User: The target is the catalytic region of a bacterial integrase: MESGAPGELLSADTFFVDTLKRGGKVYLHAVVDTFGSYAFGFLHVSKQPEAAVAVLHNDVLPFYRALDLPVKAVLTDNGREFCGTEKHPYELYLDLNAIEHRRTKVRTPKTNGFVERFNGTVLEEFFRVKMRETFYETVEALQADLDAWLFHYNTERPHMGYRNMGRRPIETVMSFVSQEG
The starting minibinder is: GNQDLIGEIVGLTMRAQAGPTPGEIVEQIVEAKSLIRRTQNATDITREERRRLLKALREVLAALQAAQ

Predicted complex (target, then binder):
Amino acid sequence: MESGAPGELLSADTFFVDTLKRGGKVYLHAVVDTFGSYAFGFLHVSKQPEAAVAVLHNDVLPFYRALDLPVKAVLTDNGREFCGTEKHPYELYLDLNAIEHRRTKVRTPKTNGFVERFNGTVLEEFFRVKMRETFYETVEALQADLDAWLFHYNTERPHMGYRNMGRRPIETVMSFVSQEG
Amino acid sequence: GNQDLIGEIVGLTMRAQAGPTPGEIVEQIVEAKSLIRRTQNATDITREERRRLLKALREVLAALQAAQ
């Protein structure tokens, strides 16, 4: 099922970025809205559930709450940062927020295509460029530059997909909010 | 409100699952009981939200007490 509204179905994934000389391995915890490709990204040294929950709690849910839009479902793969028993922190977080946890089926890559496309884009346009130009000593410094790139991605970069039709992700979200409100 | 309580409950659950020391378990039990009181007394959450939060809190409290 494809989404018919912002917040109806989000896609989440964890992507290995690189190893910082003093910070160790760094992962991108990405969340992408399947309605208009609006994207969130949180860098962390861990791919444990705490980081996956943090991006939802600190960035994703506040964004939709400010727009008075429910988050109805999140699609992930079967990674250990997302899946476990009902006591798994990610499962618990979604359950307490009344958000459906959808999991990709075995060998169904198209169902998670939104976050895969975003991961490819952020790798090519941000990580490969900035990390060759700048020595990052901390994850926080890399996150600050990523935040600036995400602002560009969401508010300045046109998307030519069917739903966006050349609009920026924020424009697609706000067009929906205007018609509903 | 509900979002703040959810964040605290999930955070407590993560710490309870991380192999806490005996002293940390005692502190986490106190925290769980405090969160139960705050959830019971909250005026800005629905009845259904309160029920979900309390269920999760009672489960983590029971797990902490069993680990003691």
């Amino acid at each position: 099922m494809e989404s018919g509204a912002p917040g109806e179905l989000l896609s989440a994934d964890t992507f290995f970025v690189d190893t910082l000389k003093r910070g160790g391995k760094v992962y991108l915890h990405a969340v992408v809205d399947t309605f208009g490709s609006y994207a969130f990204g949180f860098l962390h040294v861990s791919k444990q559930p705490e980081a996956a929950v943090a991006v939802l709690h600190n960035d994703v849910l506040p964004f939709y709450r400010a727009l008075d839009l429910p988050v109805k479902a999140v699609l992930t793969d079967n990674g250990r940062e997302f899946c476990g028993t009902e006591k798994h922190p990610y499962e618990l977080y979604l359950d307490l927020n009344a958000i459906e946890h959808r999991r990709t089926k075995v060998r169904t890559p198209k169902t998670n295509g939104f976050v895969e496309r975003f991961n490819g884009t952020v790798l090519e346009e941000f990580f490969r460029v900035k990390m060759r130009e700048t020595f990052y000593e901390t994850v926080e410094a890399l996150q600050a530059d990523l935040d600036a790139w995400l602002f560009h991605y969401n508010t300045e970069r046109p998307h030519m997909g069917y739903r966006n039709m050349g609009r920026r992700p924020i424009e697609t979200v706000m067009s929906f909010v205007s018609q509903e409100g | 409100g509900n979002q703040d309580l959810i964040g605290e409950i999930v955070g407590l659950t993560m710490r309870a699952q991380a192999g806490p020391t005996p002293g940390e378990i005692v502190e986490q039990i106190v925290e769980a009981k405090s969160l139960i009181r705050r959830t019971q007394n909250a005026t800005d959450i629905t009845r259904e939200e309160r029920r979900r939060l309390l269920k999760a809190l009672r489960e983590v409290l029971a797990a902490l007490q069993a680990a003691q």

Model: Every structure and binding effect here, however plausible, is computed rather than measured.

User: Does Ile6Gln/Gln17Lys in the binder help or hurt?

Model: It is predicted to hurt badly, leaving no reliable binding pose. Ile6 packs against the target's Tyr93, Leu96 and Asn97, and Gln17 hydrogen-bonds to the backbone of target Lys87. Polar glutamine may suit that largely hydrophobic patch poorly, and lysine brings positive charge near Lys87. Either could be responsible.

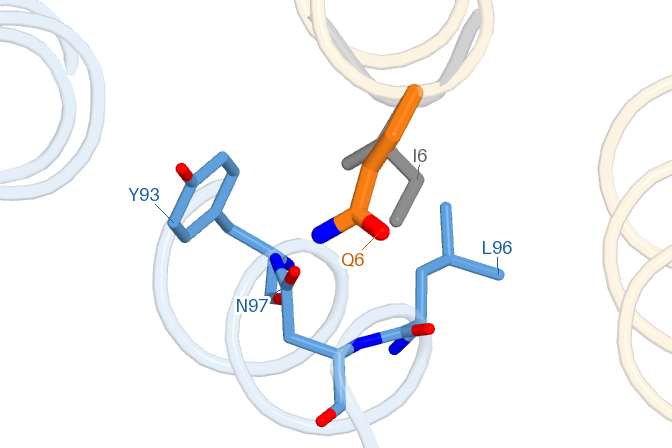
Ile6Gln laid onto the baseline pose near Tyr93, Leu96 and Asn97, with the old side chain gray, the new one orange and target residues blue. These views use one predicted model apiece and draw its polar contacts as dashes; only those that persist from model to model count as bonds in the text.

User: Should I expect Ile9Val/Met14Lys to boost binding?

Model: No, expect a steep decline, with no convincing pose. Ile9 touches target Leu96, while Met14 lies against target Glu50, Val53 and Pro89. Despite the nearby glutamate, lysine's charge may be costly on this partly nonpolar surface, though the substitutions aren't separated.

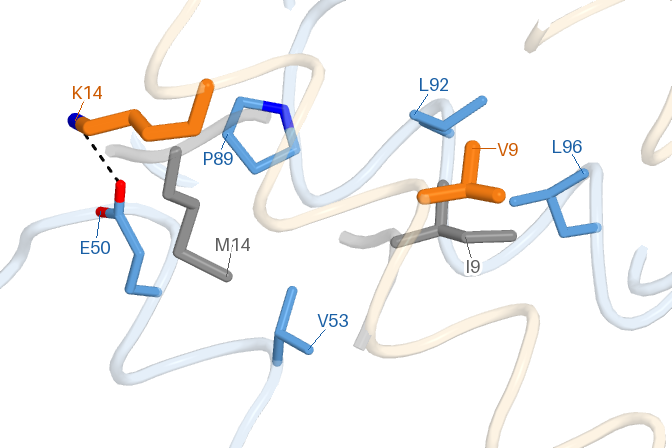
Met14Lys and Ile9Val with target Glu50, Val53, Pro89, Leu92 and Leu96.

User: Can the Ile9Thr mutant out-bind the baseline?

Model: Yes, it is predicted to, and it becomes the baseline. The smaller, more polar threonine still packs against target Leu96. On the binder's third helix, Arg52 gains contact with that leucine as Ala56 loosens its own, so a subtle repacking may explain the gain.

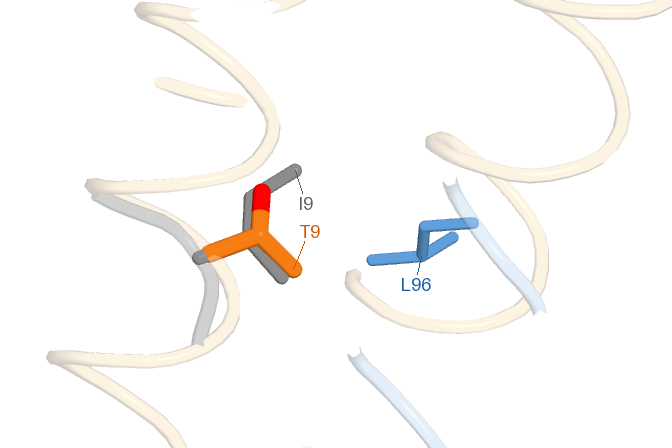
Ile9Thr beside target Leu96.

User: Would you expect Gly7Asp/Thr13Phe to destabilise the complex?

Model: Yes, probably severely, as no dependable pose emerges. Gly7 only grazes target His57, and Thr13 rests on target Leu92. Phenylalanine may be too bulky there, or aspartate's charge may be unwelcome.

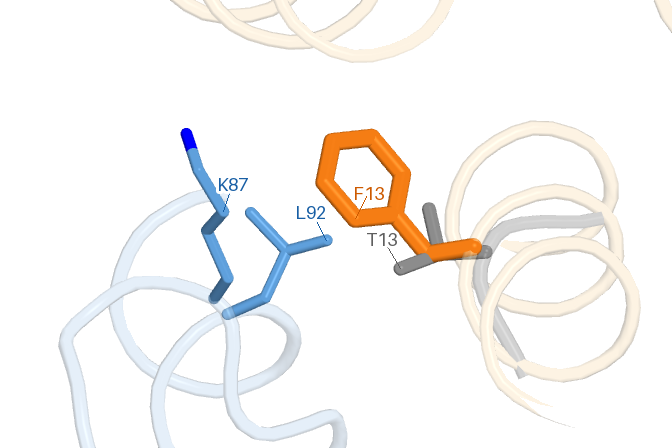
Thr13Phe with target Lys87 and Leu92.

User: Is binding preserved in the Met14Ile mutant?

Model: No, predicted binding is greatly reduced, and the pose becomes uncertain. Met14 packs against target Glu50 and Pro89. Isoleucine is also hydrophobic but shorter and branched, so it may fit less well in this particular baseline.

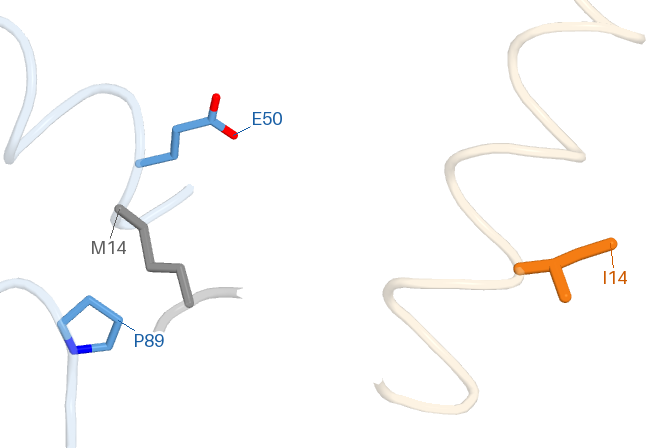
Met14Ile laid onto the baseline pose beside target Glu50 and Pro89.

User: Relative to the baseline, is Met14Phe a tighter or a looser binder?

Model: Much looser in the prediction, with no trustworthy pose. A rigid ring may not fit where flexible methionine meets target Glu50 and Pro89. Hydrophobicity alone seems insufficient here.

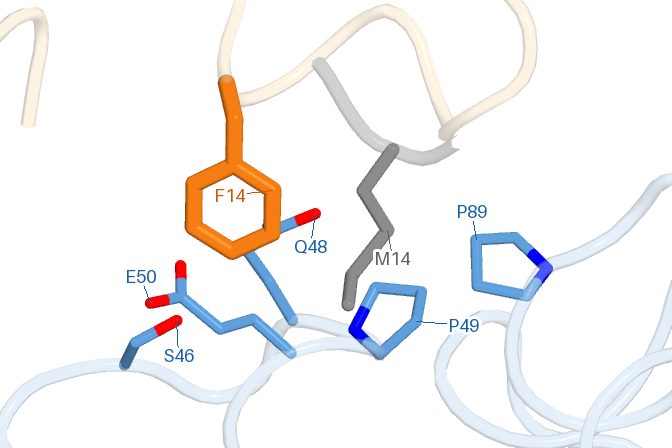
Met14Phe laid onto the baseline pose among target Ser46, Gln48, Pro49, Glu50 and Pro89.

User: Does Thr43Pro help or hurt?

Model: Neither, as modelled. This binder loop position makes no consistent target contact with either residue, and the loop apparently tolerates proline's rigidity. The baseline keeps threonine.

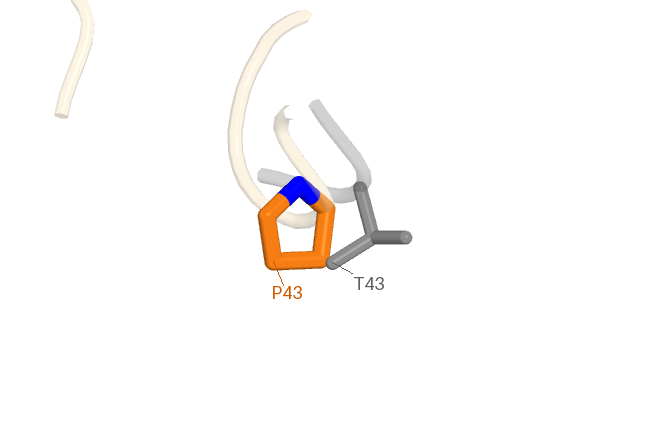
Thr43Pro, with no target residue close enough to show.

User: Should I expect Ala56Met to boost binding?

Model: No, expect a large decline and no well-defined pose. Ala56 just brushes the target's Leu92 and Leu96. That might look like a gap to fill, but methionine probably needs more room than there is.

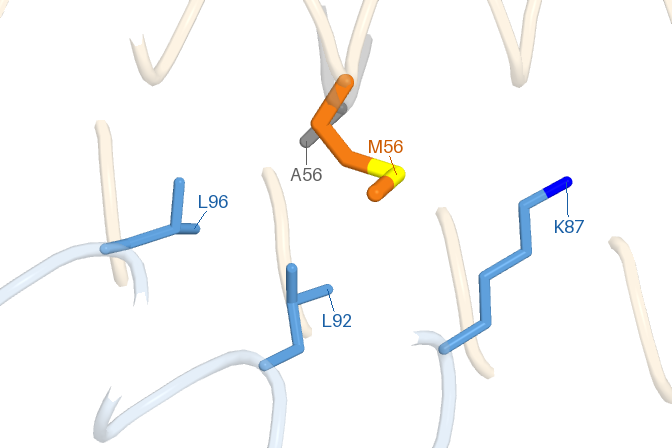
Ala56Met with target Lys87, Leu92 and Leu96.

User: Can Leu53Phe/Ala56Val out-bind the baseline?

Model: No, it is predicted to fall far short, without a credible pose. The binder's Leu53 packs against target Leu96, with Ala56 a helical turn away. Both substitutions add bulk, so either or both may crowd the target's Leu92 and Leu96.

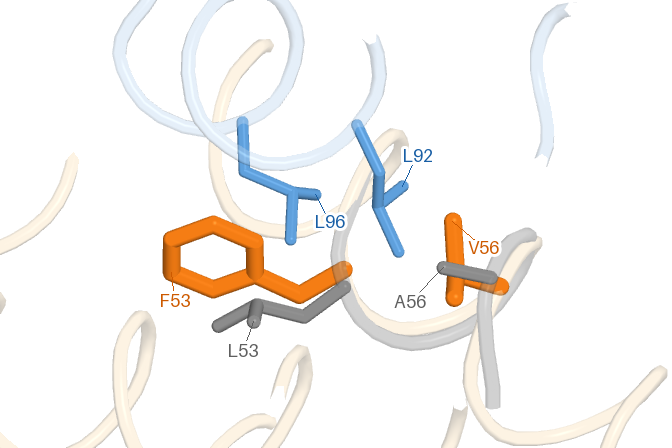
Ala56Val and Leu53Phe facing target Leu92 and Leu96.

User: Would you expect Gln17Ser/Ala62Glu to destabilise the complex?

Model: Yes, it is likely to be strongly destabilised. Gln17's hydrogen bond to the backbone of target Lys87 disappears, and the shorter serine finds no lasting contact. Binder position 62 has no regular target contact before or after, so the lost bond is the likelier cause, though it isn't isolated.

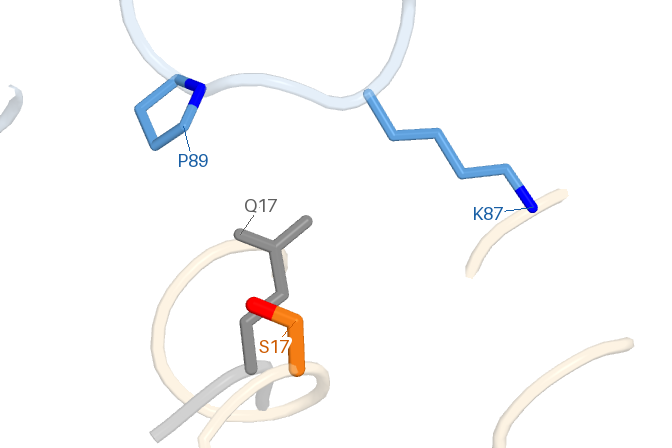
Gln17Ser near target Lys87 and Pro89.

User: Is binding preserved in Thr13Val/Ser34Ala?

Model: Preserved and improved, by prediction, so this is the new baseline. Valine keeps threonine's shape and its packing on target Leu92 but replaces a hydroxyl with a methyl, which should suit a leucine neighbour. Binder Ala56 now packs against Leu92 too. Position 34 stays off the interface, yet alanine could steady the binder's second helix, so the credit may be shared.

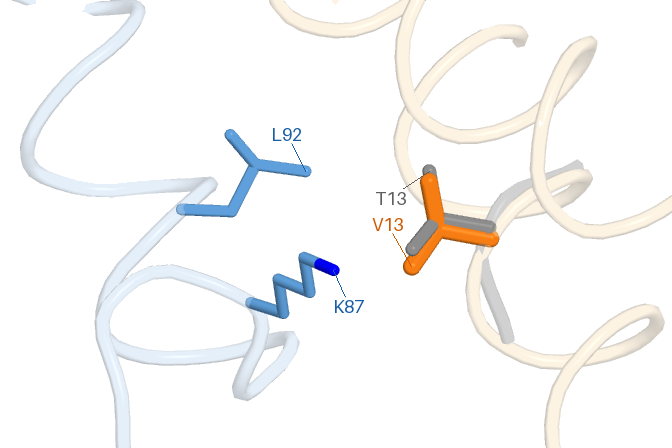
Thr13Val with target Lys87 and Leu92.

User: Is Arg52Met/Leu53Tyr tighter or looser than the baseline?

Model: Far looser, as computed. Arg52 packs against target Leu96 and Ala98, whereas methionine meets Asp95 and Leu96. Tyr53 keeps leucine's contact with target Leu96, and binder Glu59 is no longer close to the like-charged target Glu86. These contacts don't explain so large a drop.

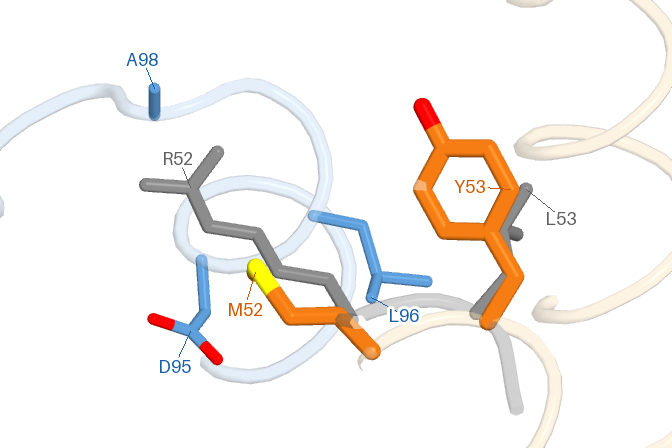
Arg52Met and Leu53Tyr with target Asp95, Leu96 and Ala98.

User: Does Met14Lys/Arg52Met help or hurt?

Model: It is expected to hurt greatly, and no reliable pose remains. Lysine puts a charge where Met14 packs against target Glu50 and Pro89, and the arginine lying on target Leu96 and Ala98 is gone. Each substitution has appeared in another poor mutant, but never alone, so the blame can't be assigned.

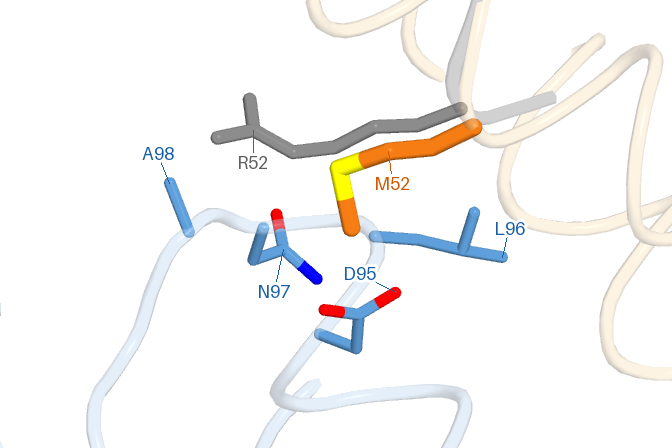
Arg52Met laid onto the baseline pose near target Asp95, Leu96, Asn97 and Ala98.

User: Should I expect Gly7Tyr/Met14Ile to boost binding?

Model: Yes, a boost is likely, and both substitutions enter the baseline. Where glycine hardly reached target His57, tyrosine's ring packs against both His57 and Val53, and Ile14 retains the contacts with target Glu50 and Pro89. Binder Val10 also reaches target Val53. Binder Glu59 trades its proximity to target Glu86 for a salt bridge with Lys87, while binder Arg52 loses target Ala98.

Met14Ile alone fared badly, so the added tyrosine packing may compensate for it. However, the baseline has also gained Val13 and Ala34 since then, and Gly7Tyr has no solo comparison.

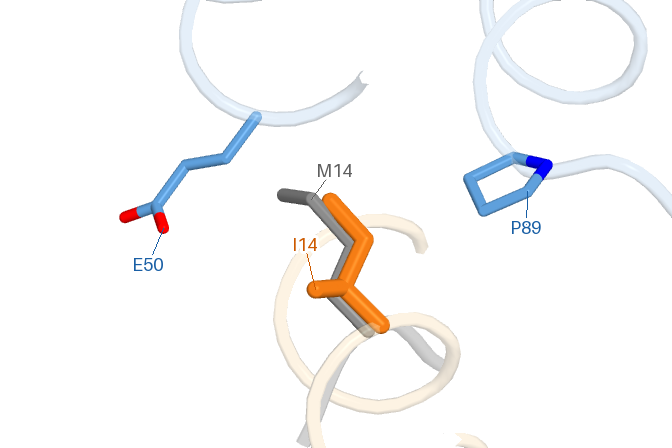
Met14Ile with target Glu50 and Pro89.

User: Can Gln17Ile/Leu53Met out-bind the baseline?

Model: No, it falls well short in the prediction, with no settled pose. Gln17 packs against target Pro89 and hydrogen-bonds to the Lys87 backbone, a bond isoleucine's side chain cannot make. Binder Leu53 by now only skims target Leu96, which points toward the lost bond without clearing methionine.

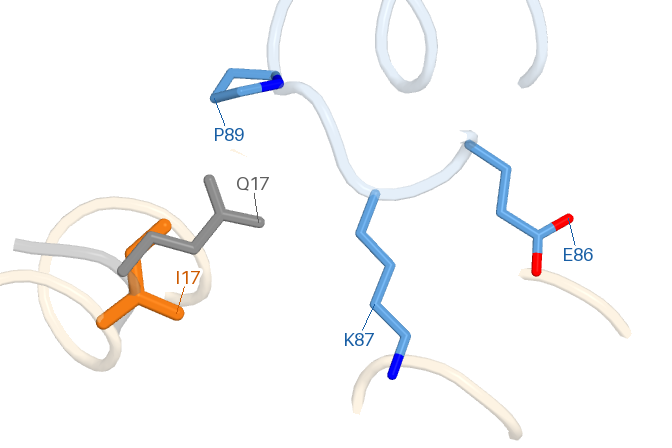
Gln17Ile with target Glu86, Lys87 and Pro89.

User: Which design comes out best, and what does this target want?

Model: The best carries Gly7Tyr/Ile9Thr/Thr13Val/Met14Ile/Ser34Ala. It is predicted to bind far better than the start, with a confidently modelled interface.

Its sequence is: GNQDLIYETVGLVIRAQAGPTPGEIVEQIVEAKALIRRTQNATDITREERRRLLKALREVLAALQAAQ

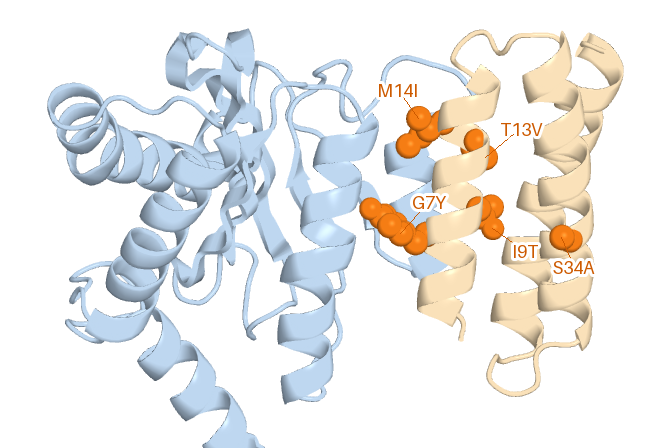
The final complex, with the target pale blue, the binder pale orange and side chains that differ from the start as orange spheres.

The predictions favor a first helix that lays a hydrophobic stripe along the target. Ile6 covers the target's Tyr93, Leu96 and Asn97, Val10 its Val53, Pro89, Leu92 and Tyr93, and compact Val13 its Leu92. An aromatic at binder position 7 extends the stripe to target Val53 and His57. Position 14 suits a nonpolar, non-aromatic side chain against target Glu50 and Pro89, with isoleucine favored only in the later design containing Tyr7. Position 9 does well with threonine.

Polar contacts secure both ends. Binder Gln3 hydrogen-bonds to target Arg65 and Asn97, and binder Gln17 to the backbone of target Lys87, which also forms a salt bridge with binder Glu59. On the third helix, the predictions favor a small Ala56 against target Leu92 and keeping Arg52 and Leu53.

They argue most directly against methionine at binder position 56 and phenylalanine at 14. On evidence from paired substitutions only, they also disfavor aromatics at 13 or 53, charge at 7 or 14, a polar residue at 6, and replacing Gln17.